How does a binder grip a surface where oily side chains lie among charged ones? It has to cover the hydrophobic groups without stranding the charges away from water. That problem faces a nanobody directed at DprA-like DNA processing chain A from Microbacteriaceae. Every structure and effect here comes from computational prediction, with no experiment to confirm it.

Target: MSVRVLITGSREIKQRSTVAAAITQTWVDFGRQPLTVIHGNARGADKLAGQVARDNRGRATEEIHPAIWQPEGPNGPTDKLAGFTRNQKMVDLGADICLAFLKEGERNSGTRDCIRRAMKAGINVFETWEAADHVVVARNGATR

Starting nanobody, numbered sequentially rather than by an antibody scheme: EVQLVESGGGLVQAGGSLRLSCVASGITSNTRFQAWYRQPPGNERDWVATITWRSTFYADSVKGRFTVSRDNAKNTLYLQMNSLEPEDTATYYCWDFQRNIWGQGTLVTVSS

Predicted structure:
Amino acid sequence: MSVRVLITGSREIKQRSTVAAAITQTWVDFGRQPLTVIHGNARGADKLAGQVARDNRGRATEEIHPAIWQPEGPNGPTDKLAGFTRNQKMVDLGADICLAFLKEGERNSGTRDCIRRAMKAGINVFETWEAADHVVVARNGATR
Amino acid sequence: EVQLVESGGGLVQAGGSLRLSCVASGITSNTRFQAWYRQPPGNERDWVATITWRSTFYADSVKGRFTVSRDNAKNTLYLQMNSLEPEDTATYYCWDFQRNIWGQGTLVTVSS
């Protein structure tokens, strides 16, 4: 049984090392059990988390849930709620832990929406904040 | 402030059983993400088991012998340890992931 790790985060997250550190710490915290990295394949945090999972195939796999922005095809209208619908779907499928990556100076609206949905479902959320030139880790019980 | 207090440790013969408890005291919220770790004498702290809101996970060395559970009404985490072996001798700690707090530990000694 793999540990289900829900990824949510800003499209402005740039530091792969930040995302890798959080995923590695989760792996360590769960006794190096296999991980399923769940993400929406958006740019930023999601894409970086996907890269980390693929680079660590011995201990991580991906479960990808992209938002369907244009359900009627590339010439059809944009579904402006697709991101929220996808967030709720990922939460409903279940996760053991949520890793949230926030960018200082940004509104982080999609990430905060996913955090709210995860918390409502009882999923513990660990936040990591990225600034322009360093990383600040919110210490919500993630450090040993 | 939240504190974690382990109890239930002691001396037991190989093949025996013990149940450890970890009581969360103080102002607590609904805590569903906790773990057991152990530190054998003279060794590093090792992961034993984790319980989340939806799942339980076990170290290979304890699978089938140990069971983690939680009574949310009592804010108590349990570790049922069966078929104990001398290599299970350690100080057992509970850990709250969200708050990053540890208990003081309870010693389990398994004699051969």
């Amino acid at each position: 049984m793999s540990v289900r790790v829900l990824i949510t985060g800003s499209r402005e997250i740039k530091q792969r090392s930040t995302v890798a550190a959080a995923i590695t710490q989760t792996w360590v915290d769960f006794g190096r059990q296999p991980l399923t990295v769940i993400h929406g394949n958006a740019r930023g945090a999601d894409k970086l988390a996907g890269q980390v999972a693929r680079d660590n195939r011995g201990r991580a796999t991906e479960e990808i849930h992209p938002a369907i922005w244009q359900p009627e095809g590339p010439n059809g209208p944009t579904d402006k709620l697709a991101g929220f619908t996808r967030n709720q779907k990922m939460v409903d499928l279940g996760a053991d832990i949520c890793l949230a990556f926030l960018k200082e100076g940004e509104r982080n609206s999609g990430t905060r929406d996913c955090i709210r949905r995860a918390m409502k479902a009882g999923i513990n959320v660990f936040e990591t904040w990225e600034a322009a030139d360093h990383v600040v880790v919110a210490r919500n019980g993630a450090t040993r | 402030e939240v504190q974690l207090v382990e109890s239930g440790g002691g001396l037991v013969q190989a093949g025996g059983s013990l149940r450890l408890s970890c009581v969360a005291s103080g102002i607590t919220s609904n805590t569903r993400f906790q773990a057991w770790y152990r530190q054998p004498p003279g060794n590093e702290r090792d992961w034993v088991a984790t319980i989340t809101w939806r799942s339980t996970f076990y170290a290979d060395s304890v699978k089938g012998r140990f069971t983690v559970s939680r009574d949310n009404a009592k804010n108590t985490l349990y570790l049922q340890m069966n078929s104990l072996e001398p290599e299970d001798t350690a100080t057992y700690y509970c850990w709250d992931f969200q708050r990053n707090i540890w208990g003081q530990g309870t010693l389990v000694t398994v004699s051969s």

The target offers hydrophobic Phe30, Ile97 and Phe126, flanked by acidic Asp29 and Asp96. The nanobody meets them with its three binding loops, CDR1 to CDR3, and nearby framework. All replacements are in the binder, and each candidate is built on the running best.

## Serine at 33

Q: What does Phe33Ser do in CDR1?

A: Predicted affinity decreases sharply. The phenylalanine lies against target Phe30, Ile97, Asn124 and Phe126, whereas the serine variant cannot be placed reliably. Serine is probably too small and polar to cover this patch.

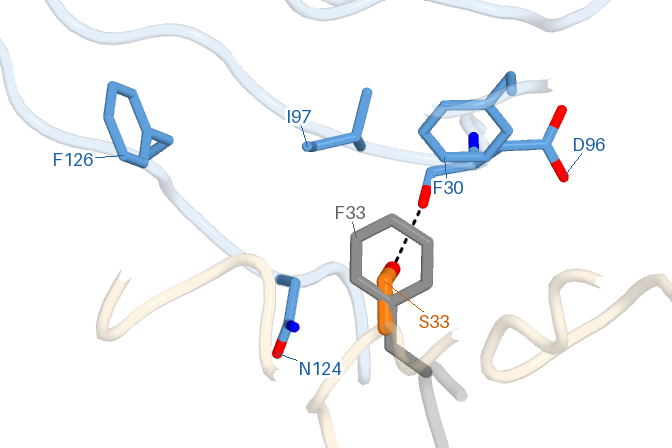
Phe33Ser near target Phe30, Ile97 and Phe126, with the old side chain gray, the new orange and target residues blue. In every panel, a dashed line is a polar contact in that particular model; only those that persist from model to model count as bonds in the text.

## Positions 33 and 97

Q: What about Phe33Tyr with Phe97Asn in CDR3?

A: Predicted binding is greatly reduced, and the docking is uncertain. Both original rings touch target Phe30. Adding a hydroxyl to one and exchanging the other for an amide may make this contact too polar, though either could be responsible.

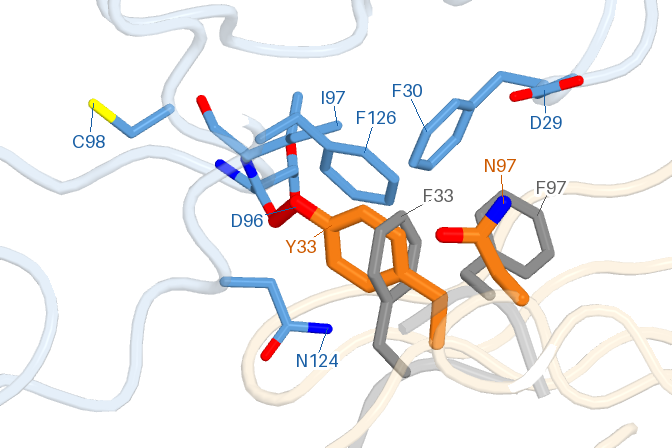
Phe33Tyr and Phe97Asn near target Asp29, Phe30 and Phe126.

## Positions 55 and 99

Q: How do Ser55Leu in CDR2 and Arg99Ser in CDR3 fare?

A: They are predicted to impair binding severely, leaving no dependable arrangement. Binder Ser55 only grazes target Asp96, and Arg99 has no lasting partner, so the contacts do not explain the loss.

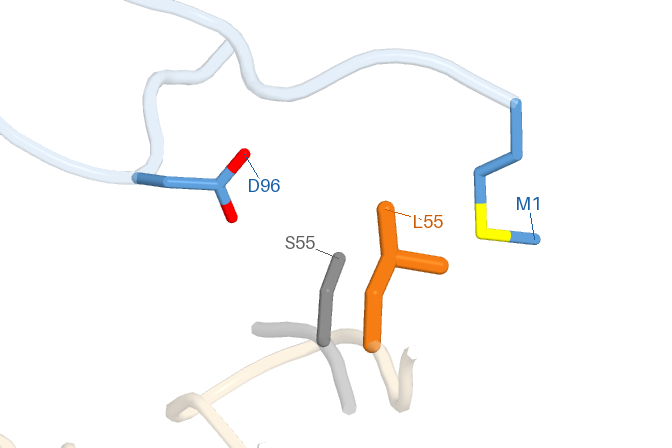
Ser55Leu near target Met1 and Asp96.

## Tyrosine at 53

Q: What follows from Trp53Tyr in CDR2?

A: Predicted affinity increases, making this the running best. The smaller ring still rests on target Gly122 and Ile123, but loses a hydrogen bond to the Ala95 backbone. Binder Phe97 shifts from target Asp29 toward Ile97, Asn124 and Phe126, while binder Phe33 and Tyr37 give up contacts. The benefit may lie in this repacking.

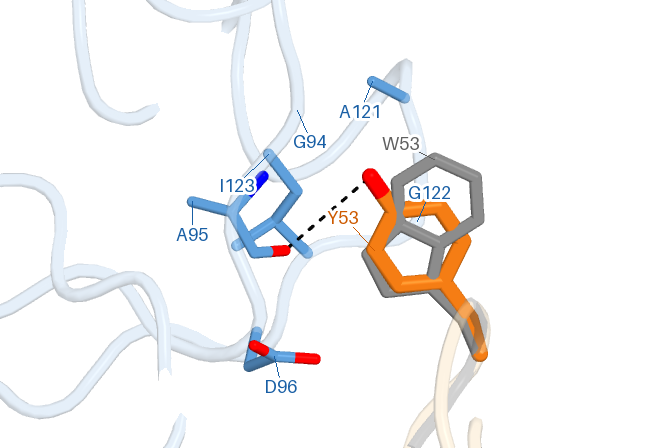
Trp53Tyr near target Ala95, Gly122 and Ile123.

## Positions 54 and 57

Q: Staying in CDR2, what do Arg54Lys and Phe57Gly do?

A: Predicted binding is much reduced, and no trustworthy complex emerges. Lysine preserves the charge, but glycine removes a ring covering target Val3, Phe30 and Asp96. That seems the likelier cause, although the pair cannot establish it.

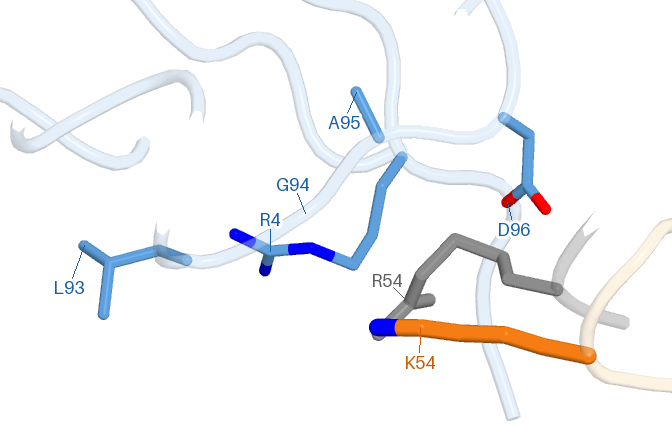
Arg54Lys near target Arg4 and Asp96.

## Tyrosine at 32

Q: How does Arg32Tyr in CDR1 compare?

A: Predicted affinity decreases. Either side chain merely brushes target Asn124, suggesting an indirect effect. Binder Phe97 loses target Asn124 and binder Asn100 loses target Arg139, while other contacts form with target Asp29 and Phe126.

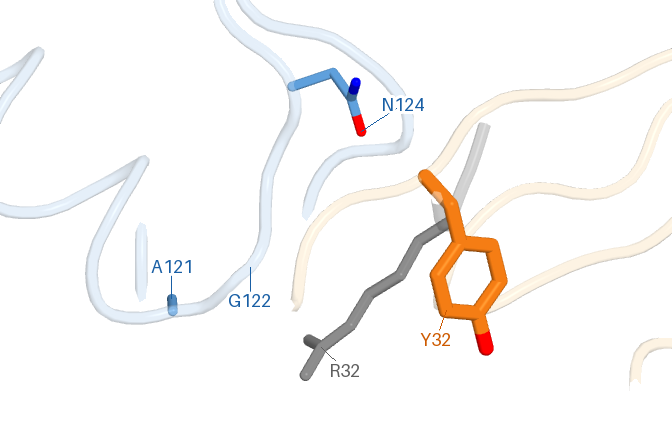
Arg32Tyr near target Gly122 and Asn124.

## Positions 54 and 100

Q: What happens with Arg54Gln and, in CDR3, Asn100Ile?

A: The pair is predicted to impair binding greatly. Glutamine keeps contact with target Gly94, Ala95 and Asp96 and removes a like charge beside Arg4. However, isoleucine loses target Arg139, and binder Ser55 loses its hydrogen bond to target Asp96. Such losses may outweigh any electrostatic relief.

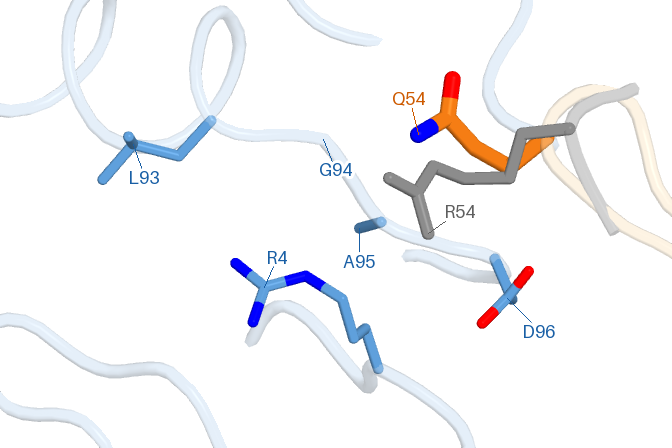
Arg54Gln near target Arg4, Gly94 and Asp96.

## Positions 55 and 57

Q: How does the site respond to the bulkier Ser55Met and Phe57Trp?

A: Predicted affinity decreases steeply. Methionine cannot reproduce serine's hydrogen bond to target Asp96. Tryptophan reaches target Met1 and Ser2 but leaves Asp96, which gains a salt bridge to binder Arg54. The new contacts apparently do not compensate for the old.

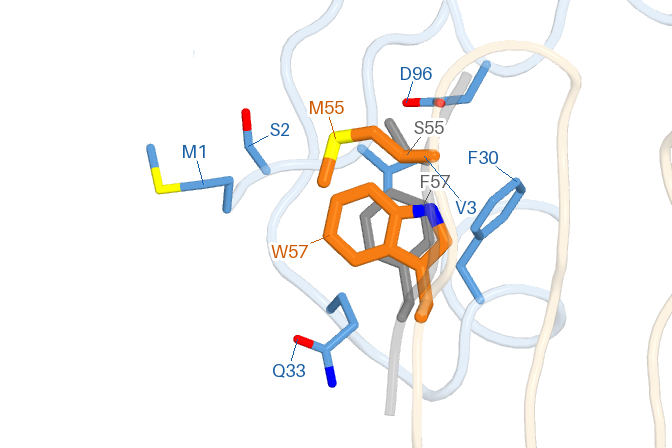
Ser55Met and Phe57Trp near target Met1, Phe30 and Asp96.

## Positions 54 and 98

Q: What if Arg54Tyr accompanies Gln98Tyr in CDR3?

A: Predicted binding is strongly reduced. Beforehand, the arginine lies along target Gly94 to Asp96 and the glutamine touches target Asn140. Afterward the binder's placement is too uncertain to blame either tyrosine.

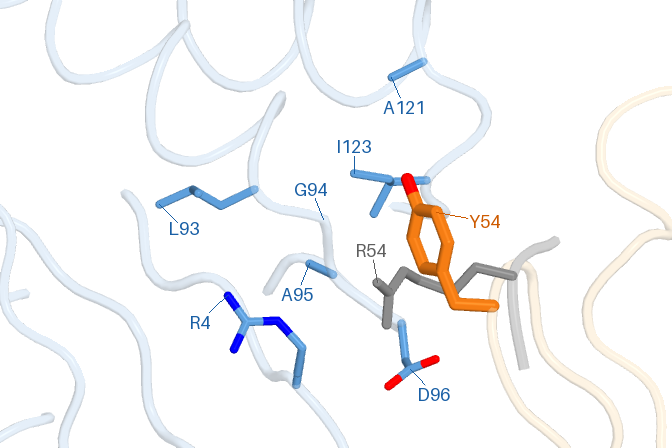
Arg54Tyr near target Arg4, Ala95 and Asp96.

## Positions 53 and 57

Q: What comes of trimming CDR2 with Tyr53Ala and Phe57Leu?

A: Predicted affinity decreases by a wide margin. Alanine gives up target Ile123 and scarcely reaches Gly122. Leucine keeps target Phe30 and gains Met1, but loses Val3 and Asp96. Thinner packing is a plausible cause, with each replacement's share unknown.

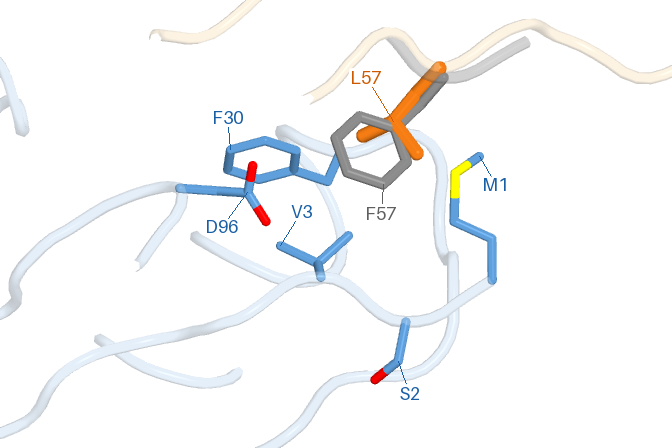
Phe57Leu near target Val3, Phe30 and Asp96.

## Returning to 33 and 97

Q: How do Phe33Ile and Phe97Arg fare together?

A: They are predicted to improve binding, and both join the running best. Isoleucine retains the contacts with target Phe30, Ile97 and Asn124, so a ring is dispensable there. Arginine keeps target Phe126 and forms a salt bridge with Asp29. Pairing that charge while preserving hydrophobic cover may explain the gain.

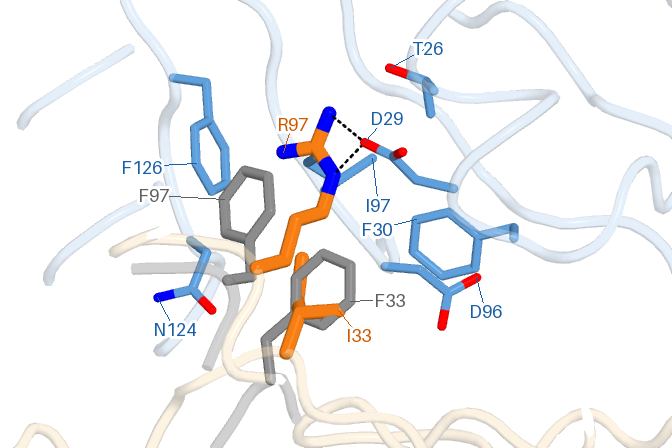
Phe33Ile and Phe97Arg near target Asp29, Phe30 and Phe126.

## Lysine at 55

Q: What does Ser55Lys do beside acidic target Asp96?

A: Predicted binding is reduced. Serine's hydrogen bond disappears, and lysine only skims target Met1, Ser2 and Asp96. The salt bridge that forms involves binder Arg54 instead. A short hydroxyl seems to fit here better than a long, charged chain.

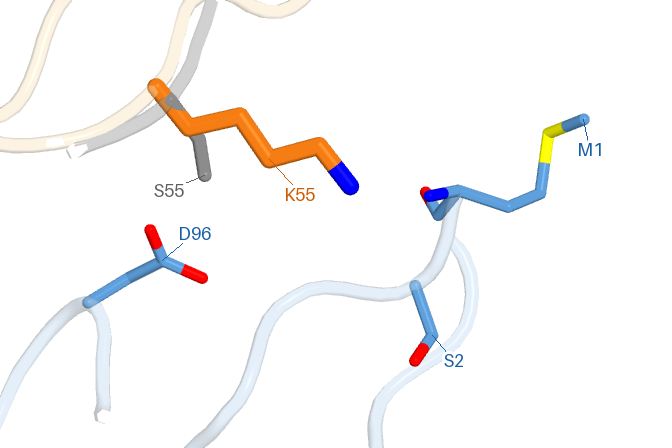
Ser55Lys near target Met1, Ser2 and Asp96.

## Positions 31 and 54

Q: What about Thr31His in CDR1 with Arg54Leu?

A: Predicted binding is essentially unchanged, and neither is kept. Histidine stays against target Gly122 and hydrogen bonds to the Met119 backbone, while leucine preserves arginine's packing without its charge. Losing the bond from binder Ser55 to target Asp96 may offset any benefit.

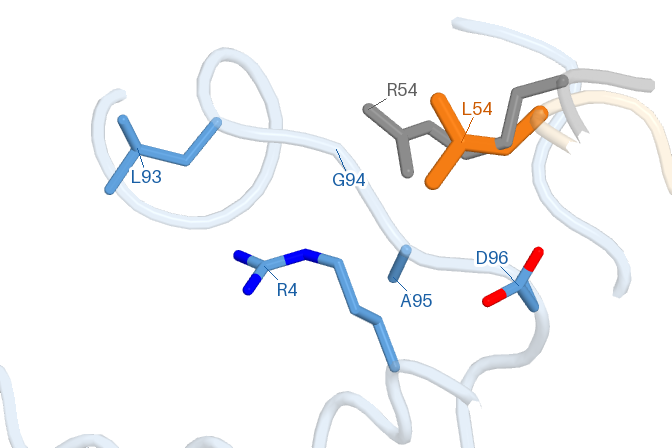
Arg54Leu near target Arg4, Gly94 and Asp96.

## Phenylalanine at 54

Q: And Arg54Phe alone?

A: Predicted affinity stays about level, so arginine remains. The ring covers the same target loop and also touches target Arg4, while binder Ser55 now bonds to target Asp96 through its backbone. Repulsion between the arginines therefore appears to cost little overall.

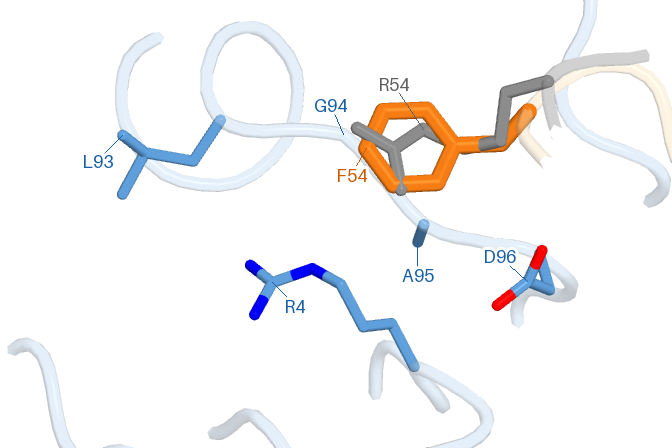
Arg54Phe near target Arg4, Ala95 and Asp96.

## Positions 31 and 52

Q: What do Thr31Gly and, in CDR2, Thr52Val bring?

A: They are predicted to impair binding heavily, with no convincing placement. Binder Thr31 contacts target Gly122, and binder Thr52 touches target Phe30 while hydrogen bonding to Asp96. Valine mimics threonine's shape without its hydroxyl, and glycine adds flexibility; either might matter.

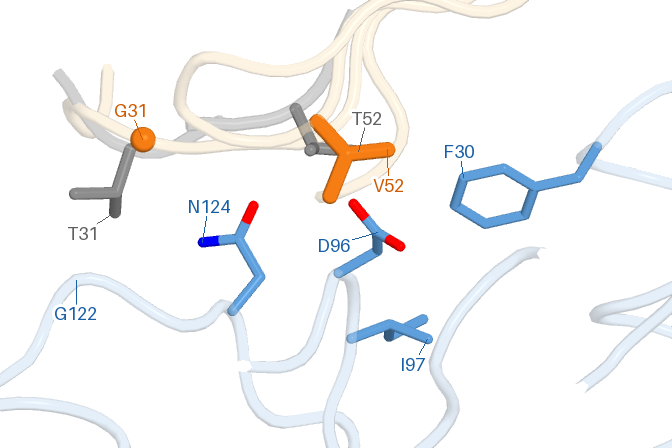
Thr31Gly and Thr52Val, overlaid on the earlier design's pose, near target Phe30, Asp96 and Gly122.

## Returning to 32

Q: What does Arg32Tyr do in the current running best?

A: Predicted binding is roughly unchanged, and the replacement is dropped. A glancing contact with target Asn124 becomes a backbone hydrogen bond, which needs no particular side chain. The earlier penalty apparently depends on the surrounding residues.

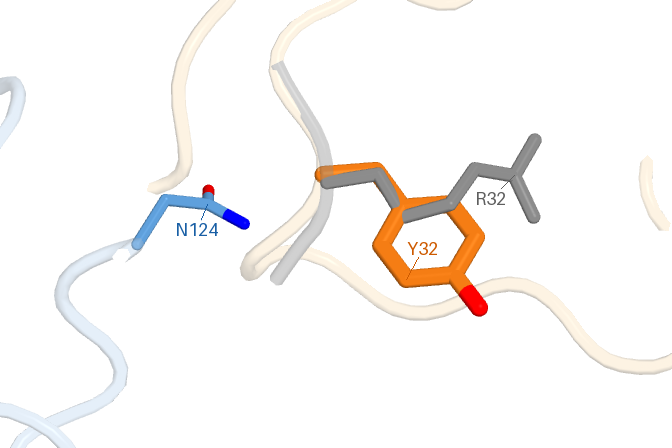
Arg32Tyr beside target Asn124.

## Positions 53 and 97

Q: What happens when Tyr53Ala accompanies Arg97Met?

A: Predicted affinity increases, and both are carried forward. Alanine surrenders target Ile123 and a hydrogen bond to the Ala95 backbone. Methionine loses the salt bridge but adds target Phe30 to its contacts with Asp29 and Phe126, and binder Gln98 gains a hydrogen bond to the target Val125 backbone. Flexible hydrophobic packing may repay the losses, though neither replacement is tested alone.

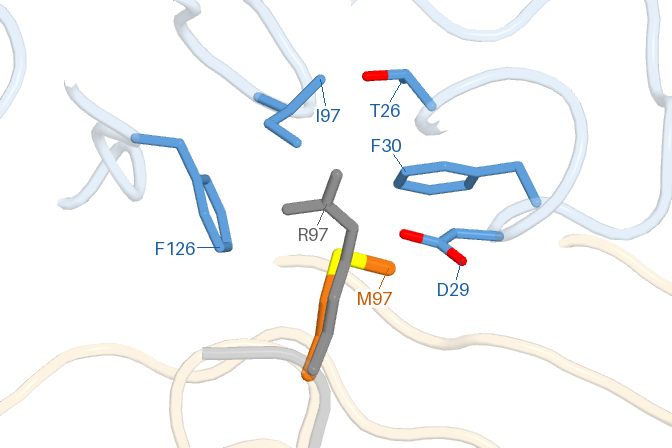
Arg97Met near target Asp29, Phe30 and Phe126.

## What this target wants

The overall best carries Phe33Ile, Trp53Ala and Phe97Met, and its predicted binding is greatly improved over the start: EVQLVESGGGLVQAGGSLRLSCVASGITSNTRIQAWYRQPPGNERDWVATITARSTFYADSVKGRFTVSRDNAKNTLYLQMNSLEPEDTATYYCWDMQRNIWGQGTLVTVSS

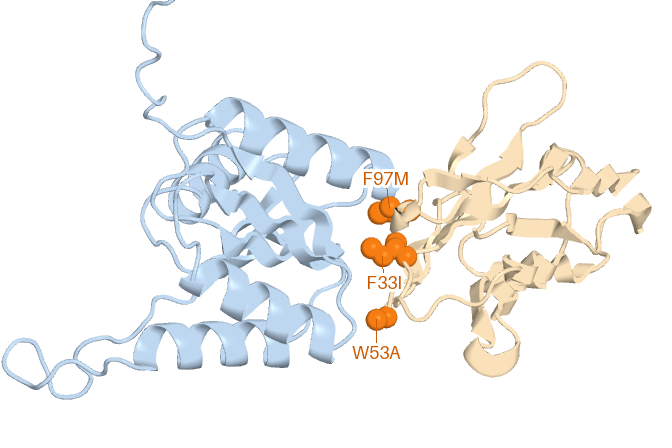
The final complex, with the target pale blue, the binder pale orange and side chains that differ from the start as orange spheres.

The predictions favor hydrophobic cover over target Phe30, Ile97 and Phe126. In the binder, that means isoleucine at 33, methionine at 97 and phenylalanine at 57, supported by framework Trp47 and Thr50. Around this core they favor neutral hydrogen bonding partners: binder Thr52 for target Asp96, and binder Gln98 for target Asn124 and Val125.

Binder position 54 accepts arginine, leucine or phenylalanine. At 53, tyrosine is preferred to tryptophan, and alanine serves alongside Met97. The predictions discourage a small polar residue at 33 and long side chains in place of Ser55. They also caution against replacing binder Thr52 or Phe57, although that evidence comes only from paired replacements.